# Nanobody design against ribonuclease P protein component 1

The target was ribonuclease P protein component 1 from an unclassified Candidatus Bathyarchaeota archaeon.

Target sequence: MAVPQAHEILHHELIGLEVEVLEDSNPRNIGIKGTVIDESLNMLVIGQGKPRRVAKKDAVFKFALNGEVVKVEGQALQSRPEDRVKKTIKRRW

Starting nanobody (VHH), numbered sequentially along the chain: QVQLQESGGGLVQAGDSLRLSCAASGRTSSYLAMGWFRQAPGKEREFVAASGGGNDYADSVKGRFTISRNNAKNTVYLQMNSLKPEDTAVYYCVAYETLGGVLLVNLNNPAYWGQGTQVTVSS

Co-folded model of the target and the binder:
Amino acid sequence: MAVPQAHEILHHELIGLEVEVLEDSNPRNIGIKGTVIDESLNMLVIGQGKPRRVAKKDAVFKFALNGEVVKVEGQALQSRPEDRVKKTIKRRW
Amino acid sequence: QVQLQESGGGLVQAGDSLRLSCAASGRTSSYLAMGWFRQAPGKEREFVAASGGGNDYADSVKGRFTISRNNAKNTVYLQMNSLKPEDTAVYYCVAYETLGGVLLVNLNNPAYWGQGTQVTVSS
Repeated sequence: MAVPQAHEILHHELIGLEVEVLEDSNPRNIGIKGTVIDESLNMLVIGQGKPRRVAKKDAVFKFALNGEVVKVEGQALQSRPEDRVKKTIKRRW
Repeated sequence: QVQLQESGGGLVQAGDSLRLSCAASGRTSSYLAMGWFRQAPGKEREFVAASGGGNDYADSVKGRFTISRNNAKNTVYLQMNSLKPEDTAVYYCVAYETLGGVLLVNLNNPAYWGQGTQVTVSS
């Protein structure tokens, strides 16, 4: 499974990627770091021992992608994983 | 078109503190992510810190450097404490482009670079 390039992350499967939570409305979630082990429409599950569930809506995530580091607001990653991967972006406004 | 102007560099002794400033002009916004890179003699430019959607730091500077921002002045700051000779470098202010109003930035690939300000730390 190929690691996505930085611009591809919005339409790429997130499971298996290394992630850190940089911001969140729940301050207990800030600093959670590990591998994405599961994903739903509204949540990431991040494993670093005990799984941690982090809502996408209010978070900012940092992903490590093949030597590059990508910071993305979690609102941009909302959708079911199967729907987000299938979507084609035809224009950005 | 974003223009970046650094200031605050200089010669200090090991253990001293120094604060860098960078003013952004042109097409700026509070959504513009900004940060700092540095380049030591004979080395490649390396990421130091970024602000915007939270703060992020290179491991080598965590706990010693602090990035902050004054949105009213479109200015970011790098407070550098406990300086070491290894921190000697040209420090570049950088800014990132965002994708369509969404915070999506590659921290390793800034869109805009300042001219740099020299920081020299003597032992």

The structures and binding effects described here, however plausible, were computed and not measured.

## Round 1: Leu99Tyr

Adding Leu99Tyr to the binder was predicted to make binding much tighter. The starting design had no reliable placement on the target. With tyrosine at this CDR3 position, a binding mode emerged in which Tyr99 rested against His7 and Leu10 of a target helix. A broad aromatic ring probably suited this partly polar, partly hydrophobic surface better than leucine did. The variant became the current lead.

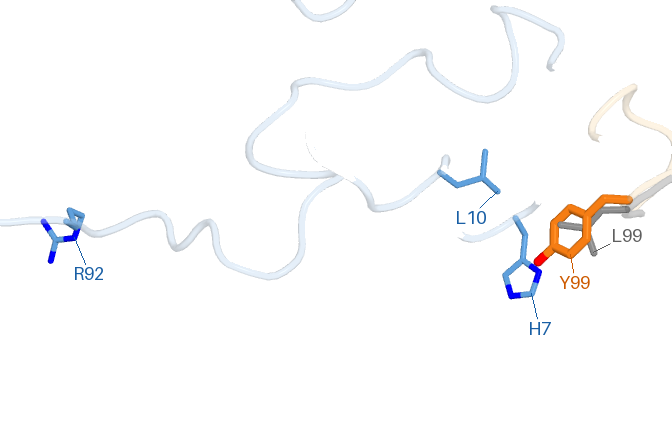
Leu99Tyr beside target His7, Leu10 and Arg92, with the old side chain in gray, the new one in orange and target residues in blue. Here and below, any dashes link polar atoms that lie close in one sampled model; the text goes by what most predictions agree on, which may be fewer bonds.

## Round 2: Val105Ile/Asn109Arg

Versus the current lead, Val105Ile/Asn109Arg bound better in the model. In CDR3, Ile105 kept valine's backbone hydrogen bond with the target's Lys71 and also packed against that residue. Asn109 had only grazed target Val3, whereas the longer, positively charged Arg109 lay against Val3 and Glu68 and formed a salt bridge with the latter.

Nearby, binder Asn108 traded its hydrogen bond to Glu68 for one to the target's Val69 backbone and now packed on Glu68, while binder Leu103 lost contact with target Val60. Either the added packing or the charge pairing could have driven the gain. Both edits were carried forward.

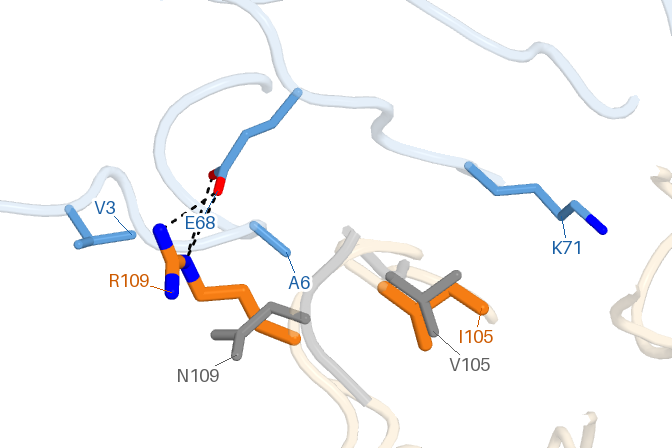
Val105Ile/Asn109Arg with target Val3, Ala6, Glu68 and Lys71.

## Round 3: Gly53Leu

Given Gly53Leu, the model expected greatly diminished binding. Gly53 in CDR2 had sat at the edge of contact with target Leu22, Glu23, Val60 and Lys71. Leucine pressed against Val60, Lys71, Val72 and Glu73, and its backbone hydrogen-bonded to Lys71, but the whole binder shifted.

Binder Leu104 and Asn106 gained contact with target Val70. However, the backbones of binder Gly54 and Leu103 each lost a hydrogen bond, to target Glu23 and Glu73 respectively, and Ile105 no longer packed on Lys71. There seemed to be too little room for the side chain, and the lead kept glycine.

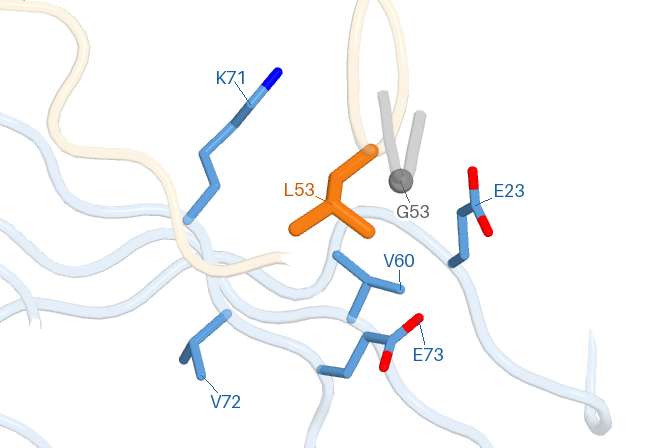
Gly53Leu with target Glu23, Val60, Lys71, Val72 and Glu73.

## Round 4: Leu103His

When introduced into this binder, Leu103His severely impaired predicted binding. Leu103 in CDR3 had packed against target Lys71 and Glu73, with its backbone hydrogen-bonded to Glu73. The histidine variant could not be placed with confidence. A rigid, polar ring may have fitted poorly against the aliphatic stems of those target side chains. The edit was dropped.

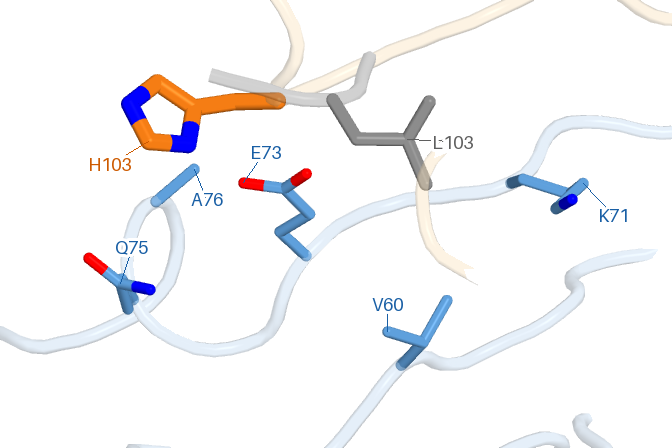
Leu103His with target Val60, Lys71, Glu73, Gln75 and Ala76.

## Round 5: Tyr99Asn/Asn108Tyr

Adding Tyr99Asn/Asn108Tyr was expected to weaken binding. Asn99 only brushed target Leu10, where tyrosine had covered both His7 and Leu10. Tyr108 spread over target Gly67, Glu68 and Val69 but lacked asparagine's hydrogen bond to the Val69 backbone. Binder Leu103 regained target Val60, while Leu104 lost target Ala6.

Reduced coverage of the helix was a plausible cause, although the edits were not tested separately. Neither was kept.

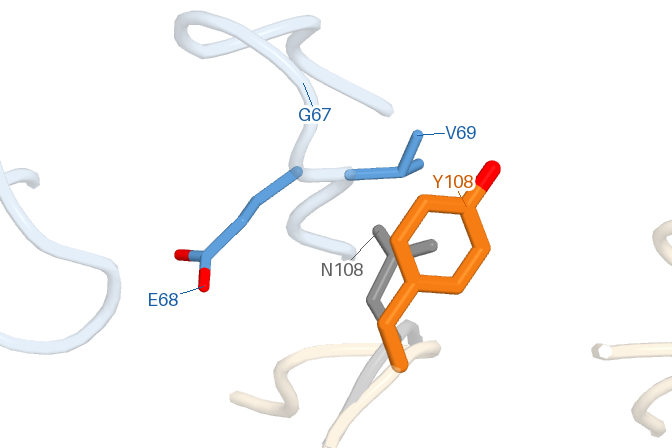
Asn108Tyr with target Gly67, Glu68 and Val69.

## Round 6: Ile105His/Asn106Leu

Compared with the current lead, Ile105His/Asn106Leu was modelled as binding far worse. Ile105 had packed on target Lys71 and paired with its backbone, and Asn106 had both touched and hydrogen-bonded to target Glu68. The variant had no dependable binding mode. Leucine cannot donate a side-chain hydrogen bond, and histidine is a poor mimic of isoleucine, so either edit could have been responsible. The lead was unchanged.

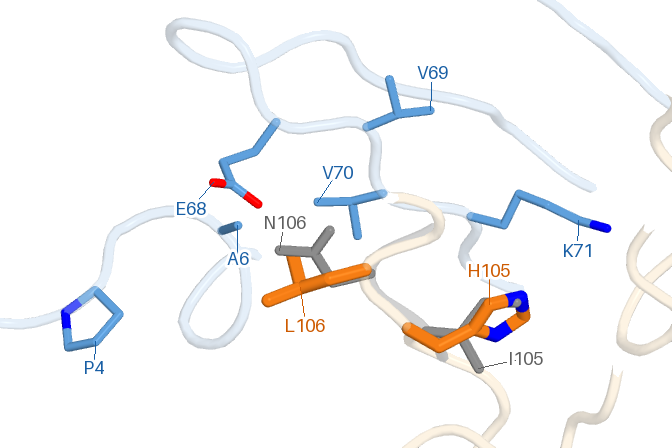
Ile105His/Asn106Leu with target Pro4, Ala6, Glu68, Val69, Val70 and Lys71.

## Round 7: Leu103Ile

With Leu103Ile, the model expected diminished binding. Isoleucine retained leucine's packing on target Lys71 and Glu73 and its backbone hydrogen bonding to Glu73, so the contacts did not explain the decline. Branching closer to the backbone may have altered the fit. Leucine stayed.

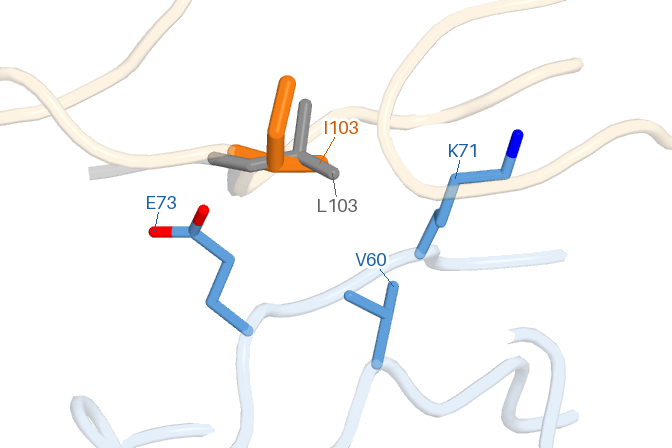
Leu103Ile with target Val60, Lys71 and Glu73.

## Round 8: Leu103Glu/Ile105Met

Introducing Leu103Glu/Ile105Met greatly impaired computed binding. The original residues had held the binder against Lys71 and Glu73 of a target strand, and the variant found no convincing position. Glu103 would have put a negative charge near Glu73, while the flexible Met105 may have supported the backbone pairing less well than isoleucine. Their effects could not be separated, and both were discarded.

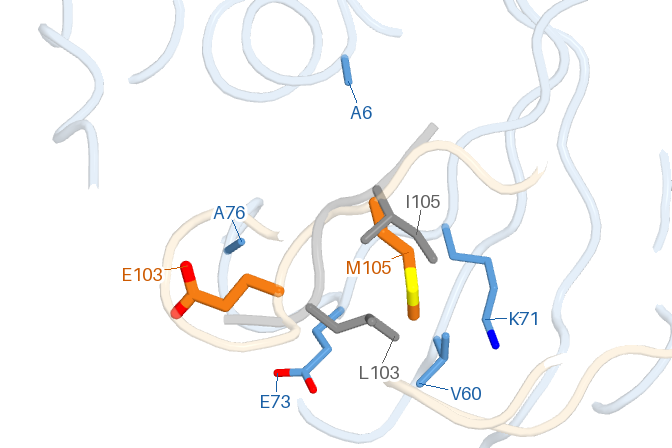
Leu103Glu/Ile105Met with target Ala6, Val60, Lys71, Glu73 and Ala76.

## Round 9: Leu103Lys

Adding Leu103Lys to the binder was predicted to make binding much weaker. Leucine's contacts with target Lys71 and Glu73 gave way to an uncertain placement. Although lysine could in principle pair with Glu73, it would also lie near the like-charged Lys71. The position appeared to favor nonpolar packing over charge, and the edit was not kept.

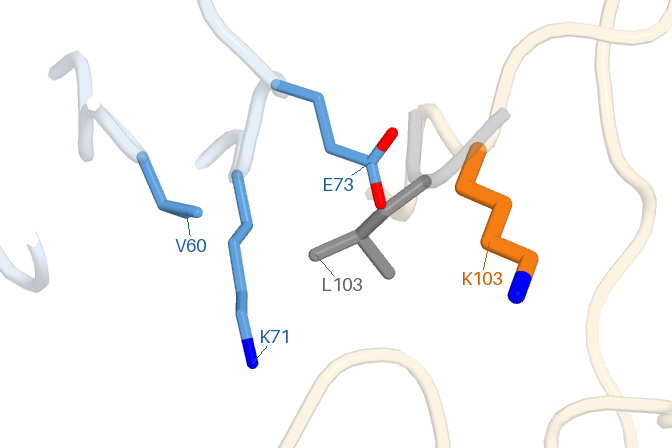
Leu103Lys with target Val60, Lys71 and Glu73.

## Round 10: Tyr99Ser/Leu103Gln

Versus the current lead, Tyr99Ser/Leu103Gln bound worse in the prediction. The small Ser99 made no lasting contact, giving up tyrosine's hold on target His7 and Leu10. Gln103 preserved the backbone pairing with target Glu73 but packed on Ala76 instead of Lys71 and Glu73.

Binder Leu104, Ile105 and Asn106 lost their packing on target Ala6, Lys71 and Glu68 respectively, and binder Asp56 came close to the like-charged target Glu20. The interface seemed to loosen broadly, with neither edit identifiable as the sole cause. The lead stood.

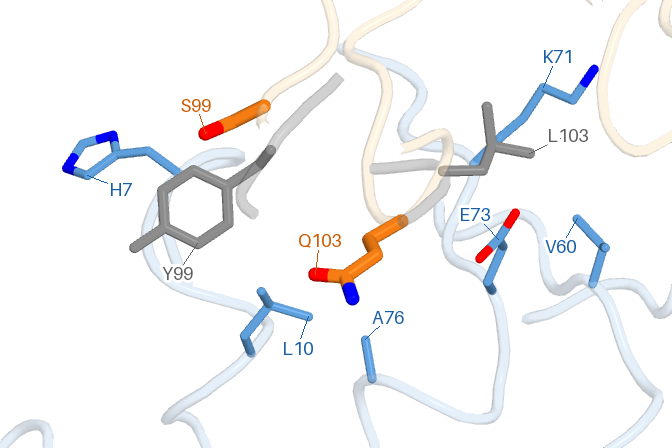
Tyr99Ser/Leu103Gln with target His7, Leu10, Val60, Lys71, Glu73 and Ala76.

## Round 11: Ile105Leu/Arg109Lys

Given Ile105Leu/Arg109Lys, the model expected sharply reduced binding. Leu105 reproduced isoleucine's backbone bond and packing with target Lys71, and binder Leu103 picked up target Val60. Lys109, however, only skimmed target Val3 and lost arginine's packing and salt bridge with Glu68.

This suggested that arginine's reach and broad guanidinium group mattered beyond its charge, though a cost from Leu105 could not be excluded. Both edits were dropped.

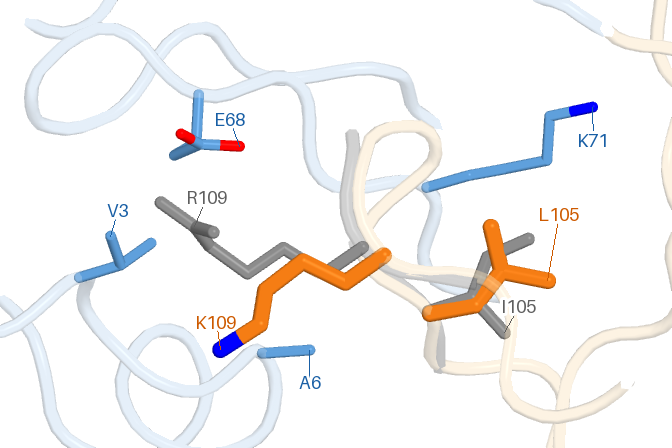
Ile105Leu/Arg109Lys with target Val3, Ala6, Glu68 and Lys71.

## Round 12: Leu103Arg

When introduced into the lead, Leu103Arg badly impaired modelled binding. Where leucine had fitted against target Lys71 and Glu73, arginine left the complex without a well-defined arrangement. As with lysine, a long, charged side chain seemed unable to replace compact hydrophobic packing. Leucine was retained.

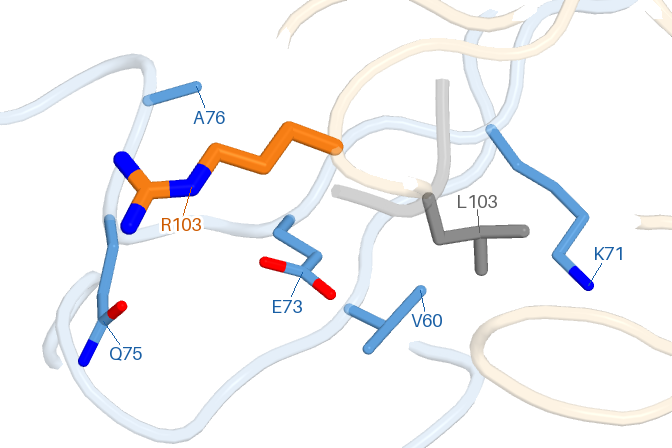
Leu103Arg with target Val60, Lys71, Glu73, Gln75 and Ala76.

## Round 13: Asn106Trp/Asn108Val

Adding Asn106Trp/Asn108Val was expected to make binding far weaker. Both asparagines had packed on target Glu68, with Asn106 hydrogen-bonded to that residue and Asn108 to the Val69 backbone. The variant could not be positioned reliably. Tryptophan may have been too bulky, and valine had no polar side chain to offer, but neither effect was isolated. The edits were not carried forward.

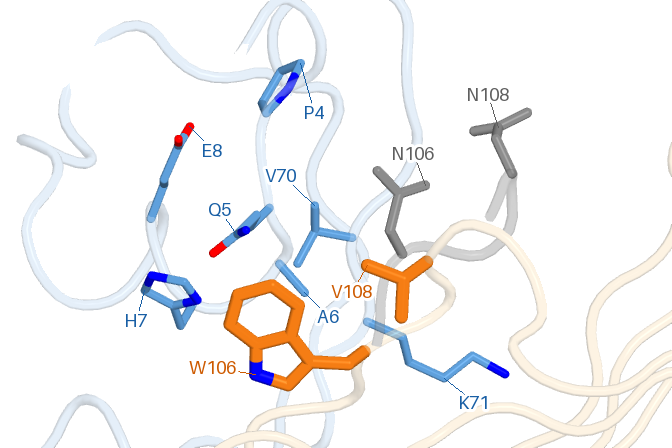
Asn106Trp/Asn108Val superimposed on the lead's pose, with target Pro4, Gln5, Ala6, His7, Glu8, Val70 and Lys71.

## Round 14: Leu107Phe

Relative to the current lead, Leu107Phe was computed to bind much worse. Leu107 in CDR3 had paired with the backbone of target Val69 and packed between Val69 and Lys71. No trustworthy binding mode remained with phenylalanine. Since both side chains are hydrophobic, the ring's size or shape was the likelier problem. The lead kept leucine.

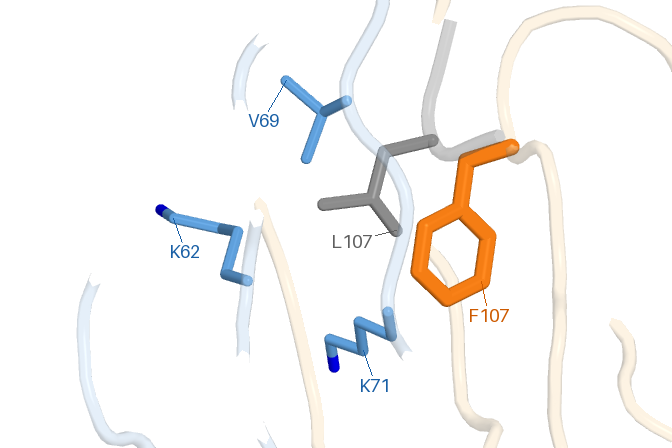
Leu107Phe with target Lys62, Val69 and Lys71.

## Round 15: Gly53Gln/Arg109Glu

With Gly53Gln/Arg109Glu, the model expected greatly diminished binding. Gly53 had lain just off the target surface near Glu23 and Val60, and Arg109 had formed the salt bridge with target Glu68. The variant's placement was unresolved. Glutamine added bulk where leucine had already fared poorly, and Glu109 would be expected to repel Glu68. Either might have been enough, and neither was kept.

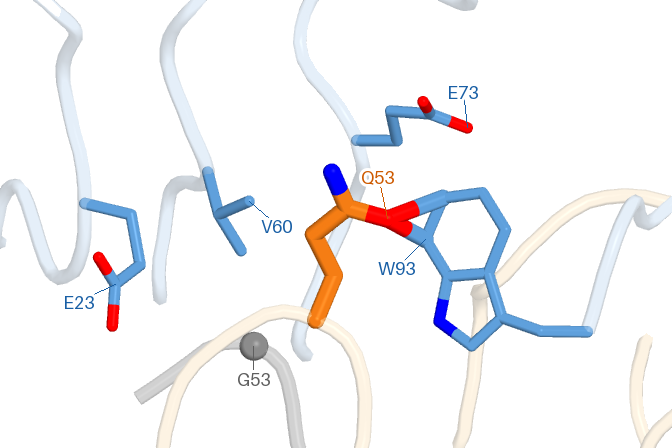
Gly53Gln with target Glu23, Val60, Glu73 and Trp93.

## Round 16: Leu104Ser

Introducing Leu104Ser strongly impaired predicted binding. Leu104 in CDR3 had nestled among Ala6, His7 and Leu10 of the target helix and Val72 of the target strand. With serine, the model no longer settled on a complex. A small, polar side chain probably left this largely hydrophobic pocket underfilled. The edit was discarded.

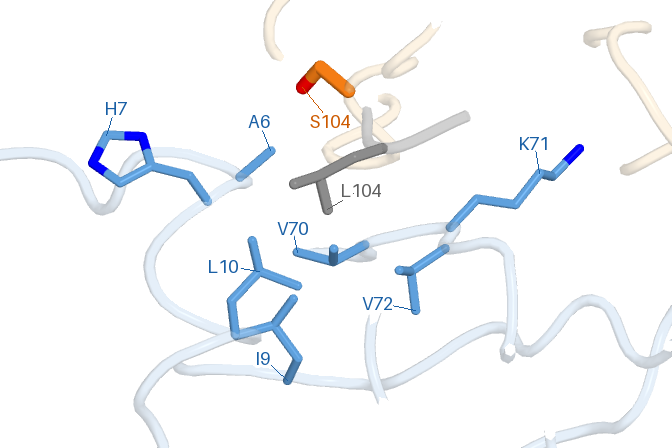
Leu104Ser superimposed on the lead's pose, with target Ala6, His7, Ile9, Leu10, Val70, Lys71 and Val72.

## Round 17: Gly100Asn/Leu104Val

Adding Gly100Asn/Leu104Val to the binder was predicted to make binding tighter. Neither glycine nor asparagine at CDR3 position 100 touched the target consistently. Val104 kept leucine's contacts with target Ala6, His7, Leu10 and Val72, while binder Asn108 lost its packing on target Glu68 and its bond to the Val69 backbone.

These contacts did not account for the gain. Valine may have favored an extended backbone while still occupying the pocket, or Asn100 may have steadied the loop. Both edits entered the lead.

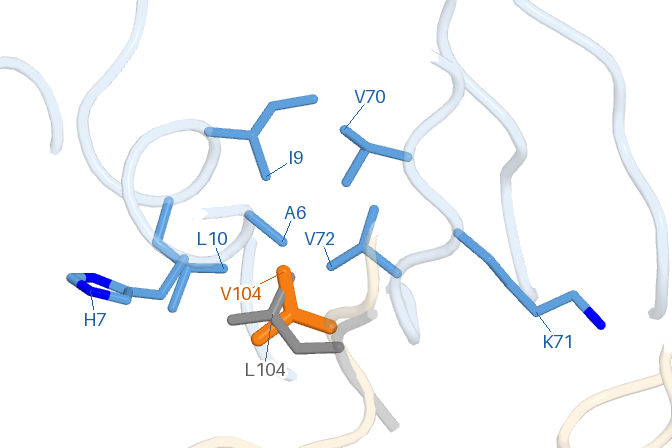
Leu104Val with target Ala6, His7, Ile9, Leu10, Val70, Lys71 and Val72.

## Final design

The best design overall came from round 17 and carried Leu99Tyr/Gly100Asn/Leu104Val/Val105Ile/Asn109Arg. It was predicted to bind far better than the starting nanobody, with moderate confidence in the modelled interface.

Final sequence: QVQLQESGGGLVQAGDSLRLSCAASGRTSSYLAMGWFRQAPGKEREFVAASGGGNDYADSVKGRFTISRNNAKNTVYLQMNSLKPEDTAVYYCVAYETYNGVLVINLNRPAYWGQGTQVTVSS

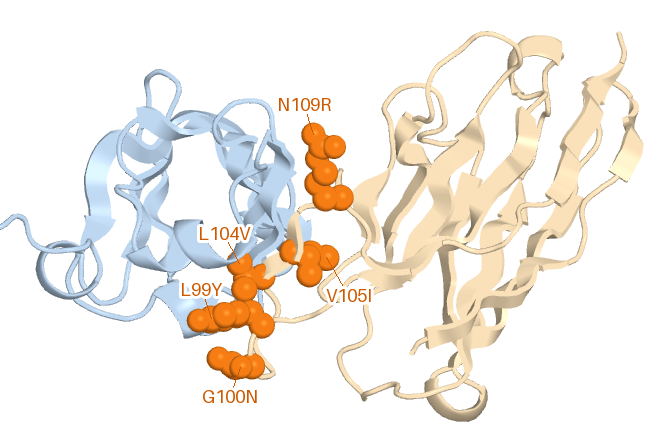
The whole final complex, with the target in pale blue, the binder in pale orange and side chains that differ from the start as orange spheres.

## What the predictions favored

The predictions favored a CDR3 lying along the target's strand, with the backbones of binder residues 103, 105 and 107 paired to target Glu73, Lys71 and Val69. Aliphatic side chains suited these positions, with leucine at 103 and 107 and isoleucine at 105 in the best design. Against the target helix, the model preferred tyrosine at binder position 99 near His7, and a hydrophobic residue, valine or leucine, at 104 in the pocket formed by Ala6, His7, Leu10 and Val72.

Target Glu68 was best served by a hydrogen bond from binder Asn106 and a salt bridge from Arg109, although those positions were only varied alongside others. In CDR2, the backbones of Gly52 and Gly54 hydrogen-bonded to target Lys71, and Asp56 paired with target Lys62 despite lying near Glu20.

The predictions argued against bulk at binder position 53, charged or polar residues at 103, serine at 104 and phenylalanine at 107. Variants that replaced Tyr99, Asn106 or Arg109 also fared worse, and even isoleucine was a poorer choice than leucine at 103.